Reading a Nanobody Interface, Mutation by Mutation: A DUF1801 Domain Protein as Target

The surface covered by the binder is a mostly helical face of a DUF1801 domain-containing protein from Micrococcaceae. Greasy side chains, glutamates and arginines lie close together there, so a binder must satisfy both oil and charge. The binder is a nanobody, a single antibody domain that touches its target mainly through three loops, CDR1, CDR2 and CDR3. The structures are computed models, and every effect on binding described here is a computed estimate, not a laboratory measurement.

Target sequence: MATIADIRVIAAALPQLEEGIGGYGSGAKWSVPRGMVIWRRPLGKADTKRLVDQGQPVPRGEIYAVRTASEIAKKELIDAFGELFFDIQHLTGTDIVLFHLEHIKIDQLREVIIEGWLARVSSTTANAWRETLPGQ
Starting binder sequence: EVQLVESGGGLVQAGGSLRLSCAASGSISGFSRARWYRQAPGKQRELVASILILGLTIYVDSVKGRFTISRDNAENTLYLQMNSLKPEDTAVYYCWDDPDPPNGIYYWGQGTQVTVSS

Folding the sequences together gives this model.
């Protein structure tokens, strides 16, 4: 089970990833100059209505969004961990996946934040960071 | 320029095991986001397994518990350990690597044949 404090620890290790407050009262977000990587993203009334109209359960709890490498990468996460990662109609066709912060393991959280961060930084930044990893 | 070469394929009886290897060469910093795909005759190429940047693994349901993806970046090699093989696992297996995800440039291997007989 992960918390917002775990996001902060992970983000502190990633260059250029800065904590901020999302607009529209959505809560915490973490961004690089090229955009948001992970952010609190509760379901709005329109999202909830679409789920109900489609006969789907309405997710509860602490919902966060994270960038993935691609729409294909997003699908892989949902197919493999469908109780944890999910999509909504508003985000169909994007590289953004939703997940339950309180259900994700810390090692999984670290993986998905880094994947989203890599999608939003330069190759120079990414390569410098990779050289700090074990097994170089 | 990265080149990927698979090896370890062959003919094996049902219930047997094979270990596929994929060697990377060229200007490579190791396997980052990597995958194994397979393609049976007359079928579309399908994902088999993925390994993410820090080692989280993803498998399609048909191979879960039987196949293990791994990598050894000191040896620039991606592996697929295939246990409890079934005739439906018969296919050409391809490795795939995205060594620098921000650039979106990825590479395919040429494939290695796996044939599982009853």
């Amino acid at each position: 089970m992960a918390t917002i404090a775990d996001i902060r620890v992970i983000a502190a290790a990633l260059p250029q990833l800065e904590e901020g407050i999302g607009g529209y009262g959505s809560g915490a977000k973490w961004s690089v100059p090229r955009g948001m990587v992970i952010w609190r993203r509760p379901l709005g009334k329109a999202d909830t209505k679409r789920l109900v109209d489609q006969g789907q359960p309405v997710p509860r709890g602490e919902i966060y969004a994270v960038r993935t490498a691609s729409e294909i990468a997003k699908k892989e996460l949902i197919d493999a961990f469908g109780e944890l990662f999910f999509d909504i109609q508003h985000l169909t066709g994007t590289d953004i996946v939703l997940f339950h912060l309180e259900h994700i393991k810390i090692d999984q959280l670290r993986e998905v934040i880094i994947e989203g961060w890599l999608a939003r930084v330069s190759s120079t930044t990414a390569n410098a960071w990779r050289e700090t990893l074990p097994g170089q | 320029e990265v080149q990927l070469v698979e090896s370890g394929g062959g003919l094996v009886q049902a219930g047997g095991s094979l270990r596929l290897s994929c060697a990377a060469s060229g200007s490579i910093s190791g396997f980052s986001r990597a995958r194994w795909y397979r393609q049976a005759p007359g079928k579309q190429r399908e994902l088999v397994a993925s390994i993410l940047i820090l080692g989280l693994t993803i498998y399609v349901d048909s191979v879960k518990g039987r196949f293990t993806i791994s990598r050894d970046n000191a040896e620039n090699t991606l592996y697929l350990q295939m246990n409890s093989l079934k005739p439906e696992d018969t296919a050409v297996y391809y490795c795939w690597d995205d060594p620098d995800p921000p650039n979106g440039i990825y590479y395919w291997g040429q494939g290695t044949q796996v044939t599982v007989s009853s």

Residues are counted sequentially along each chain. In the starting model, CDR2 of the binder ran along the target's Glu111, with Ile53 and Leu54 reaching Leu118, Ile114 and Leu133. Binder Arg33 and Arg35, in CDR1, formed salt bridges with target Glu115 and Glu76. In CDR3, binder Asp100 paired with target Arg130, while Asp100 and Asn103 both hydrogen-bonded to Ser123. This design was the first incumbent, and each mutant below was compared with the incumbent of its moment.

1. The first mutation was L54Y, in CDR2. It was predicted to make binding much weaker, and the incumbent stayed. Leu54 had nestled among target residues Arg110, Glu111, Ile114 and Leu133, and its backbone hydrogen-bonded to Glu111. For Tyr54 the model offered no placement that could be trusted. One possible reason is polarity: tyrosine brings a hydroxyl to a spot where leucine had met Ile114 and Leu133.

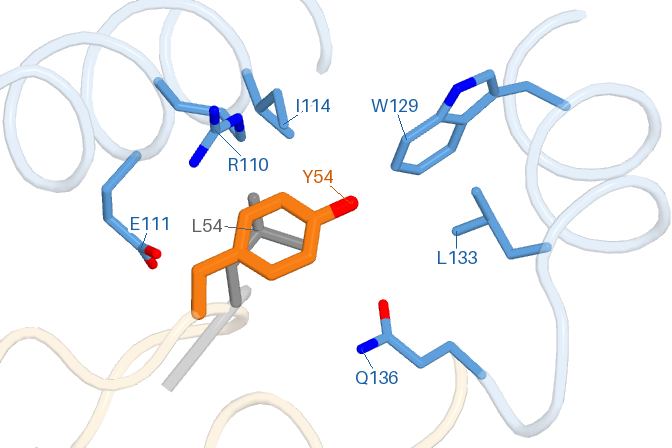
Close-up of L54Y, with the old side chain in gray, the new one in orange and target residues, including Arg110, Glu111, Ile114 and Leu133, in blue. These views use one predicted model apiece and draw its polar contacts as dashes; some don't hold up in repeat predictions, and the text doesn't count them.

2. The next mutant carried I53F/I58N, both in CDR2. It was predicted to engage the target far less strongly than the incumbent did, so it was set aside. Ile53 had touched target Leu118 and hydrogen-bonded through its backbone to Glu111 and Glu115, while Ile58 had covered Ala80. Neither new side chain could be placed reliably. Asparagine's polar amide may have suited the spot beside Ala80 poorly, but the pair does not show which mutation did the harm.

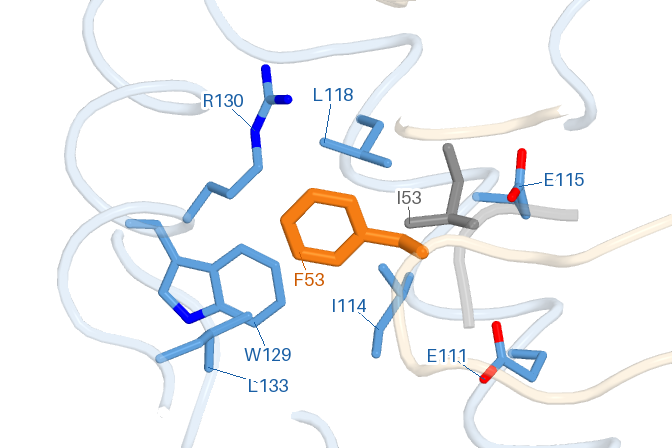
Close-up of I53F, with target residues Glu111, Leu118, Trp129 and Leu133 among those drawn.

3. In our computational screen, L52A/I53V, two neighboring CDR2 mutations, was predicted to weaken binding, and the incumbent remained. Leu52 had only grazed target Glu111 and Glu115; Ile53 had made the contacts described above. The mutant's pose was too uncertain to show what replaced them. Both mutations shorten a greasy side chain, so lost bulk is a plausible reason, though their effects cannot be separated.

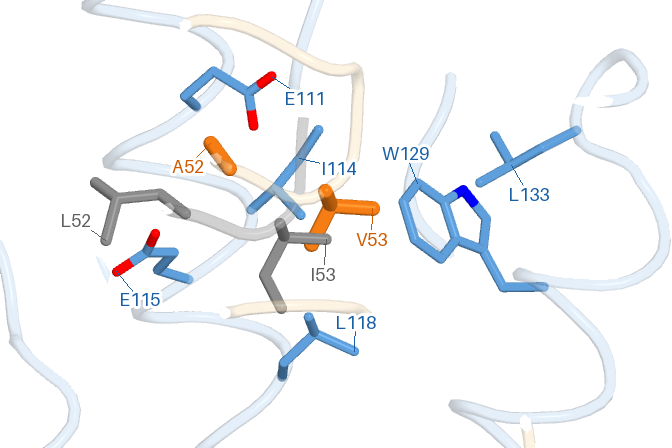
Close-up of I53V and L52A, with target residues Glu111, Glu115 and Leu118 among those drawn.

4. A double change was made to the binder: S29N in CDR1 and P102A in CDR3. The predicted outcome for binding was an improvement, and this mutant became the incumbent. Ser29 had made no steady contact; Asn29 brushed target Glu131 and Gln136. Pro102 had rested on Ser123 and Ala126, whereas Ala102 sat against Ala119. Elsewhere, Arg33, Leu52 and Ile53 gained contacts with Glu115, Glu111 and Leu133, while Leu56 left Phe81. A smaller residue at 102 may have eased the fit, but the pair does not isolate that effect.

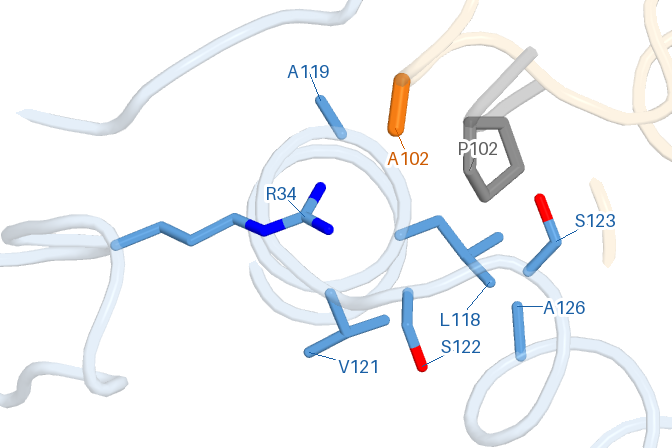
Close-up of P102A, with target residues Leu118, Ala119, Ser123 and Ala126 among those drawn.

5. The mutant I53L/N103H, with one mutation in CDR2 and one in CDR3, was predicted to bind much more weakly, and the incumbent held. Ile53 now lay among target Ile114, Leu118, Trp129 and Leu133, and Asn103 hydrogen-bonded to Ser123. The model gave no dependable position for either replacement. Leucine is about as large and greasy as isoleucine, so the contacts do not explain the size of the decline.

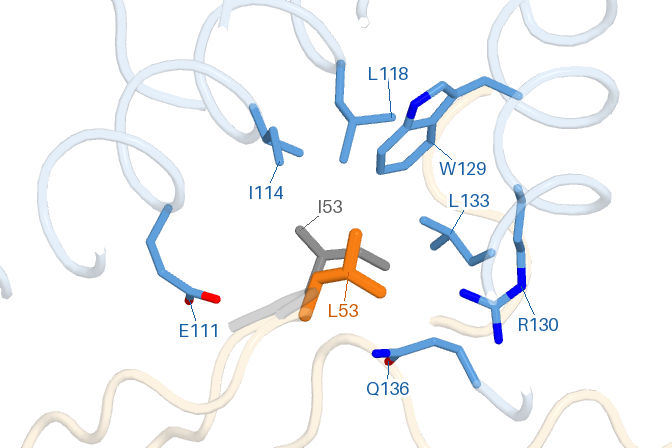
Close-up of I53L, with target residues Ile114, Leu118, Trp129 and Leu133 among those drawn.

6. Three mutations came together in R33F/L52R/D98Q, one in each CDR. This mutant was predicted to engage the target far more strongly than the incumbent did, and it took over that role. Phe33 gave up arginine's salt bridge with target Glu115 but covered Ala69, Glu115 and Leu118. Arg52 formed salt bridges with Glu76 and Glu115, hydrogen-bonded to the backbone of Ala73 and lay along Leu77. Gln98 lightly touched Ala69 and Ser70, where Asp98 had made no steady contact. Arginine's positive charge between two glutamates is a likely contributor, though the three effects were not separated.

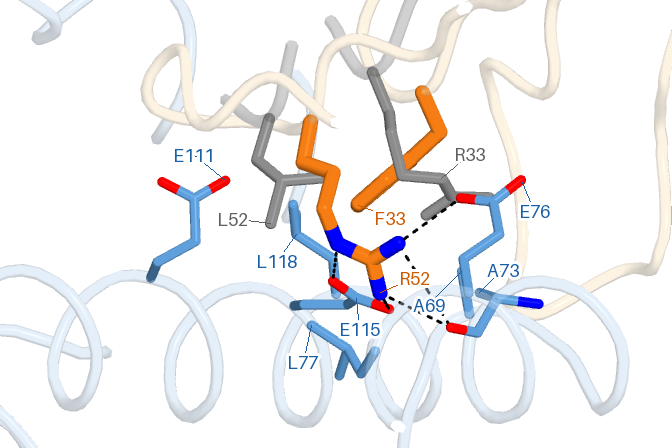
Close-up of L52R and R33F, with target residues Ala73, Glu76, Glu115 and Leu118 among those drawn.

7. In our computational screen, R35H/I53V/P99L, again spread over the three CDRs, was predicted to weaken binding, and the incumbent stayed. His35 kept a hydrogen bond to target Glu76 but lost arginine's salt bridge. Val53 kept its backbone hydrogen bond to Glu111 but no longer reached Ile114. Leu99 lost the backbone hydrogen bond that Pro99 had made to Arg130, and Asn103 let go of Ser123. Gln98 gained contact with Ala69. The weaker charge pairing at Glu76 may have contributed, but no single mutation can be blamed.

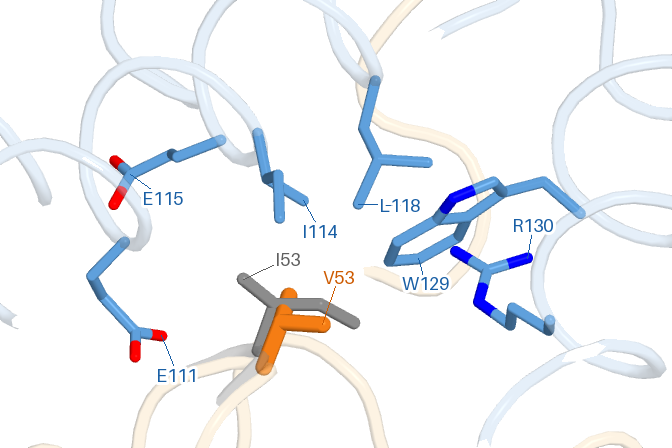
Close-up of I53V, with target residues Glu111, Ile114, Leu118 and Trp129 among those drawn.

8. A single change was made to the binder: S32V, in CDR1. The predicted outcome for binding was a decline, and the incumbent was kept. Ser32 had hydrogen-bonded to target Arg130; Val32 merely leaned against it. In CDR2, a backbone hydrogen bond to Glu111 was lost at Ile53 and another appeared at Leu56. Valine's side chain cannot hydrogen-bond, which probably explains part of the loss.

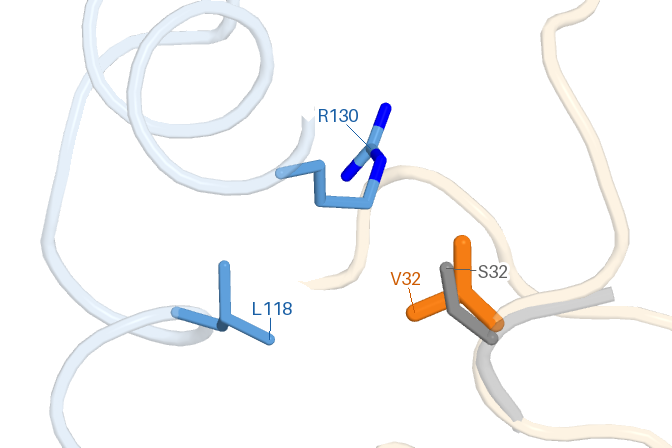
Close-up of S32V, with target residues Leu118 and Arg130 drawn.

9. R52G/L54F, both in CDR2, was predicted to make binding much weaker, so the incumbent stood. Gly52 kept only a faint touch on target Glu111, losing arginine's links to Ala73, Glu76, Leu77 and Glu115. Phe54 retained leucine's contacts and added Trp129 and Leu133. Those additions did not offset the other changes. The missing positive charge beside the glutamates is the likelier cause, although the two mutations were not tested apart.

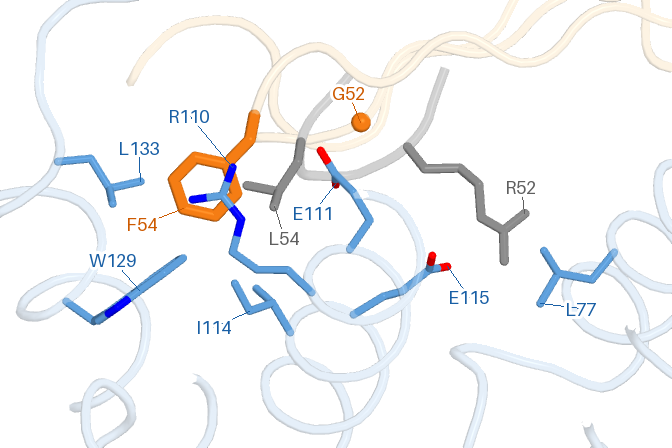
Close-up of L54F and R52G, with target residues Leu77, Glu111, Glu115 and Trp129 among those drawn.

10. The mutant R52D/P101N joined a CDR2 mutation to one in CDR3. It was predicted to engage the target far less strongly than the incumbent did, and it was not carried forward. Arg52 had bridged target Glu76 and Glu115, and Pro101 had covered Ala69, Leu118 and Ala119. The model could not position the replacements with confidence. Aspartate would probably be repelled by the two glutamates, but P101N may also have contributed.

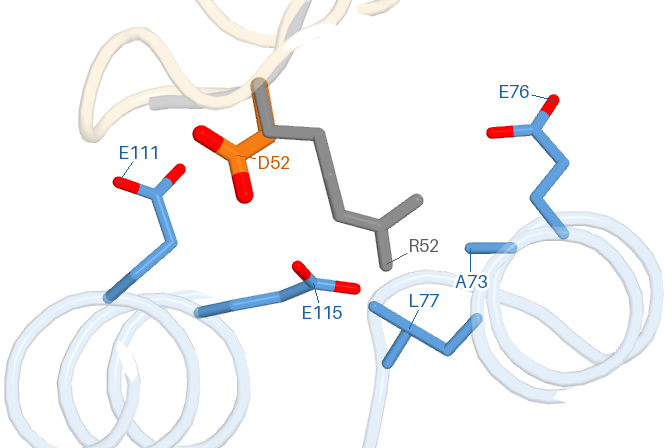
Close-up of R52D, laid onto the earlier design's pose, with target residues Ala73, Glu76, Leu77 and Glu115 among those drawn.

11. In our computational screen, A102L, a lone CDR3 mutation, was predicted to weaken binding greatly, and the incumbent remained. Ala102 had touched only target Ala119, while Leu102 spread over Arg34, Ala119, Arg120 and Val121. Yet Arg52 lost its hydrogen bond to the Ala73 backbone, Asp100 lost Ser123, and Pro101 lost Leu118. The larger side chain may have disturbed these neighbors, so more contact at one position need not mean a better interface.

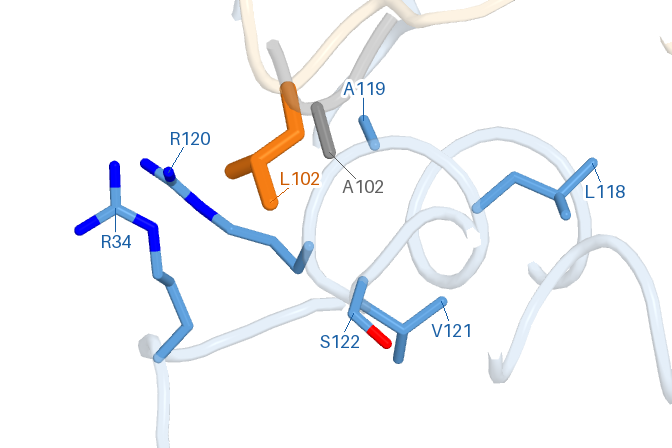
Close-up of A102L, with target residues Arg34, Ala119, Arg120 and Val121 among those drawn.

12. A triple change was made to the binder: R35F in CDR1 with G55V and L56K in CDR2. The predicted outcome for binding was a steep decline, and the incumbent was retained. Arg35 had paired with target Glu76, Gly55 had skimmed Glu111, and Leu56 had rested on Phe81 and Glu111. No reliable pose emerged for the mutant. Phenylalanine cannot replace arginine's charge opposite Glu76, a plausible factor among three that were not separated.

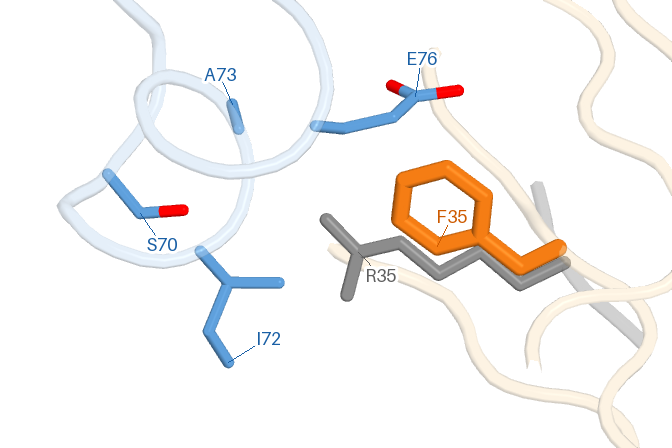
Close-up of R35F, with target residues Ile72, Ala73 and Glu76 among those drawn.

13. I53F, this time alone in CDR2, was predicted to make binding stronger, and the mutant became the incumbent. Phe53 kept isoleucine's backbone hydrogen bond to target Glu111 and its contacts with Ile114, Leu118 and Trp129, and it added Arg130 and Leu133. Gly55 and Leu56 also gained backbone hydrogen bonds to Glu111, while Phe33 left Ala69. The larger aromatic ring probably covers more of this greasy patch. The same mutation had appeared in the second mutant, but beside I58N and in a different background.

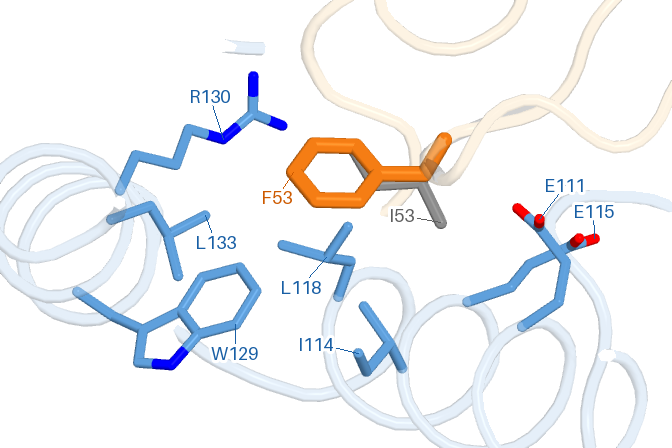
Close-up of I53F, with target residues Leu118, Trp129, Arg130 and Leu133 among those drawn.

14. The mutant S32D/F33L/P101E altered CDR1 twice and CDR3 once. It was predicted to engage the target far less strongly than the incumbent did, and it was dropped. Ser32 had hydrogen-bonded to target Arg130, Phe33 had covered Glu115 and Leu118, and Pro101 had lain on Ala69, Leu118 and Ala119. Where the new side chains would sit remained unclear. Glutamate's charge is an awkward match for the greasy patch under residue 101, but the individual effects are unknown.

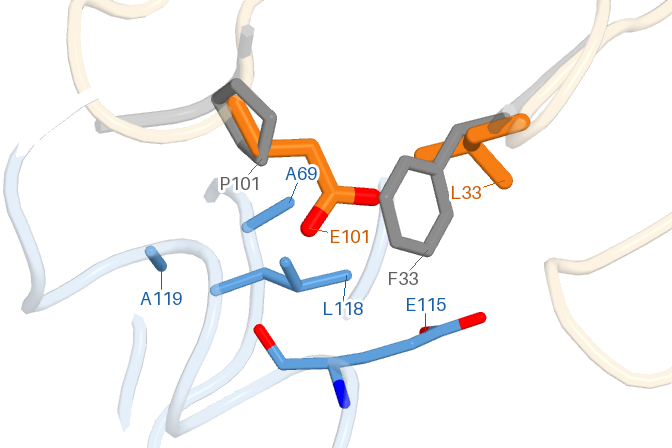
Close-up of P101E and F33L, with target residues Ala69, Glu115, Leu118 and Ala119 drawn.

15. In our computational screen, S32E/R52Y, pairing CDR1 with CDR2, was predicted to weaken binding greatly, and the incumbent stayed. Glu32 gained a salt bridge with target Arg130. Tyr52, however, touched only Glu111, giving up arginine's links to Ala73, Glu76, Leu77 and Glu115. Phe53, Leu56 and Ile58 also lost contacts with Arg130, Phe81 and Leu77. Losing the charge at 52 may have outweighed the new salt bridge, though this pair alone cannot settle it.

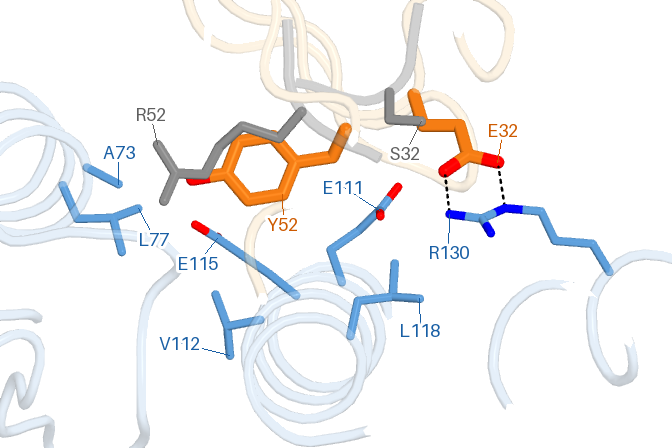
Close-up of R52Y and S32E, with target residues Ala73, Leu77, Glu115 and Arg130 among those drawn.

16. A single change was made to the binder: R52Y, in CDR2. The predicted outcome for binding was a large decline, and the incumbent was kept. Tyr52 only skimmed target Leu77, Glu111 and Glu115, with neither salt bridge and no hydrogen bond to Ala73. Ser32 also lost its hydrogen bond to Arg130, and Ile58 lost Leu77. Tyrosine lacks the positive charge that suited Glu76 and Glu115. Here the mutation stood alone, so replacing Arg52 was enough for a large predicted loss.

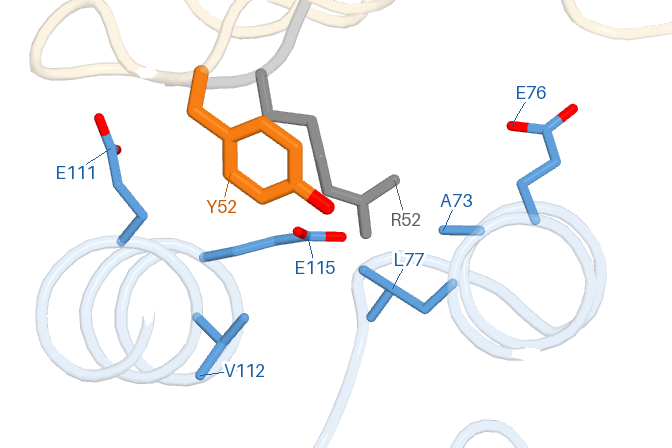
Close-up of R52Y, with target residues Ala73, Glu76, Leu77 and Glu115 among those drawn.

The best design overall was the thirteenth mutant, which differs from the start by S29N/R33F/L52R/I53F/D98Q/P102A. Its binding was predicted to be far stronger than that of the starting design.

Best binder sequence: EVQLVESGGGLVQAGGSLRLSCAASGSINGFSFARWYRQAPGKQRELVASIRFLGLTIYVDSVKGRFTISRDNAENTLYLQMNSLKPEDTAVYYCWDQPDPANGIYYWGQGTQVTVSS

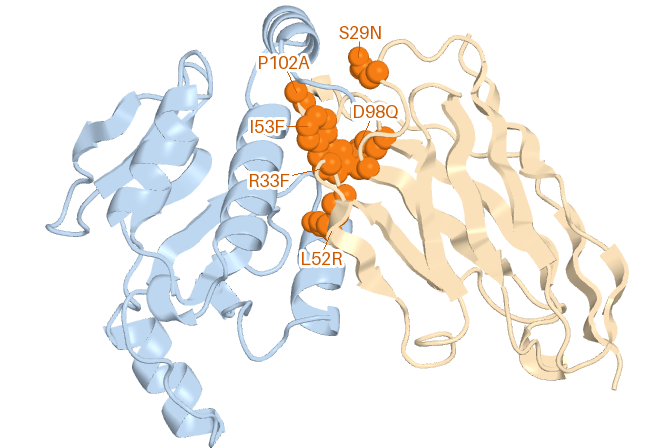
The whole complex of the best design, with the target in pale blue, the binder in pale orange and the side chains that differ from the start as orange spheres.

What does this target want from a binder? The predictions favor a positive charge at binder position 52, facing target Glu76 and Glu115. Arginine served there, tyrosine alone was much worse, and glycine and aspartate fared badly in pairs. Arg35 appears to play a similar role at Glu76, though its replacements were never tested alone.

Beside that charge, the predictions favor greasy side chains in CDR2. Phenylalanine at 53 suits the patch formed by Ile114, Leu118, Trp129 and Leu133, at least with Arg52 in place. Leucine at 54 is favored over tyrosine. Phe33 and Pro101 cover greasy ground around Leu118, but the evidence for each comes only from combined mutations.

Position 32 favors a small hydrogen-bonding residue: serine was preferred to valine at Arg130, and acidic replacements appeared only in declining combinations. Position 102 favors alanine over bulky leucine. The things to avoid are an acid facing the glutamates, the loss of Arg52, and extra bulk at 102 that gains local contacts while neighboring ones disappear.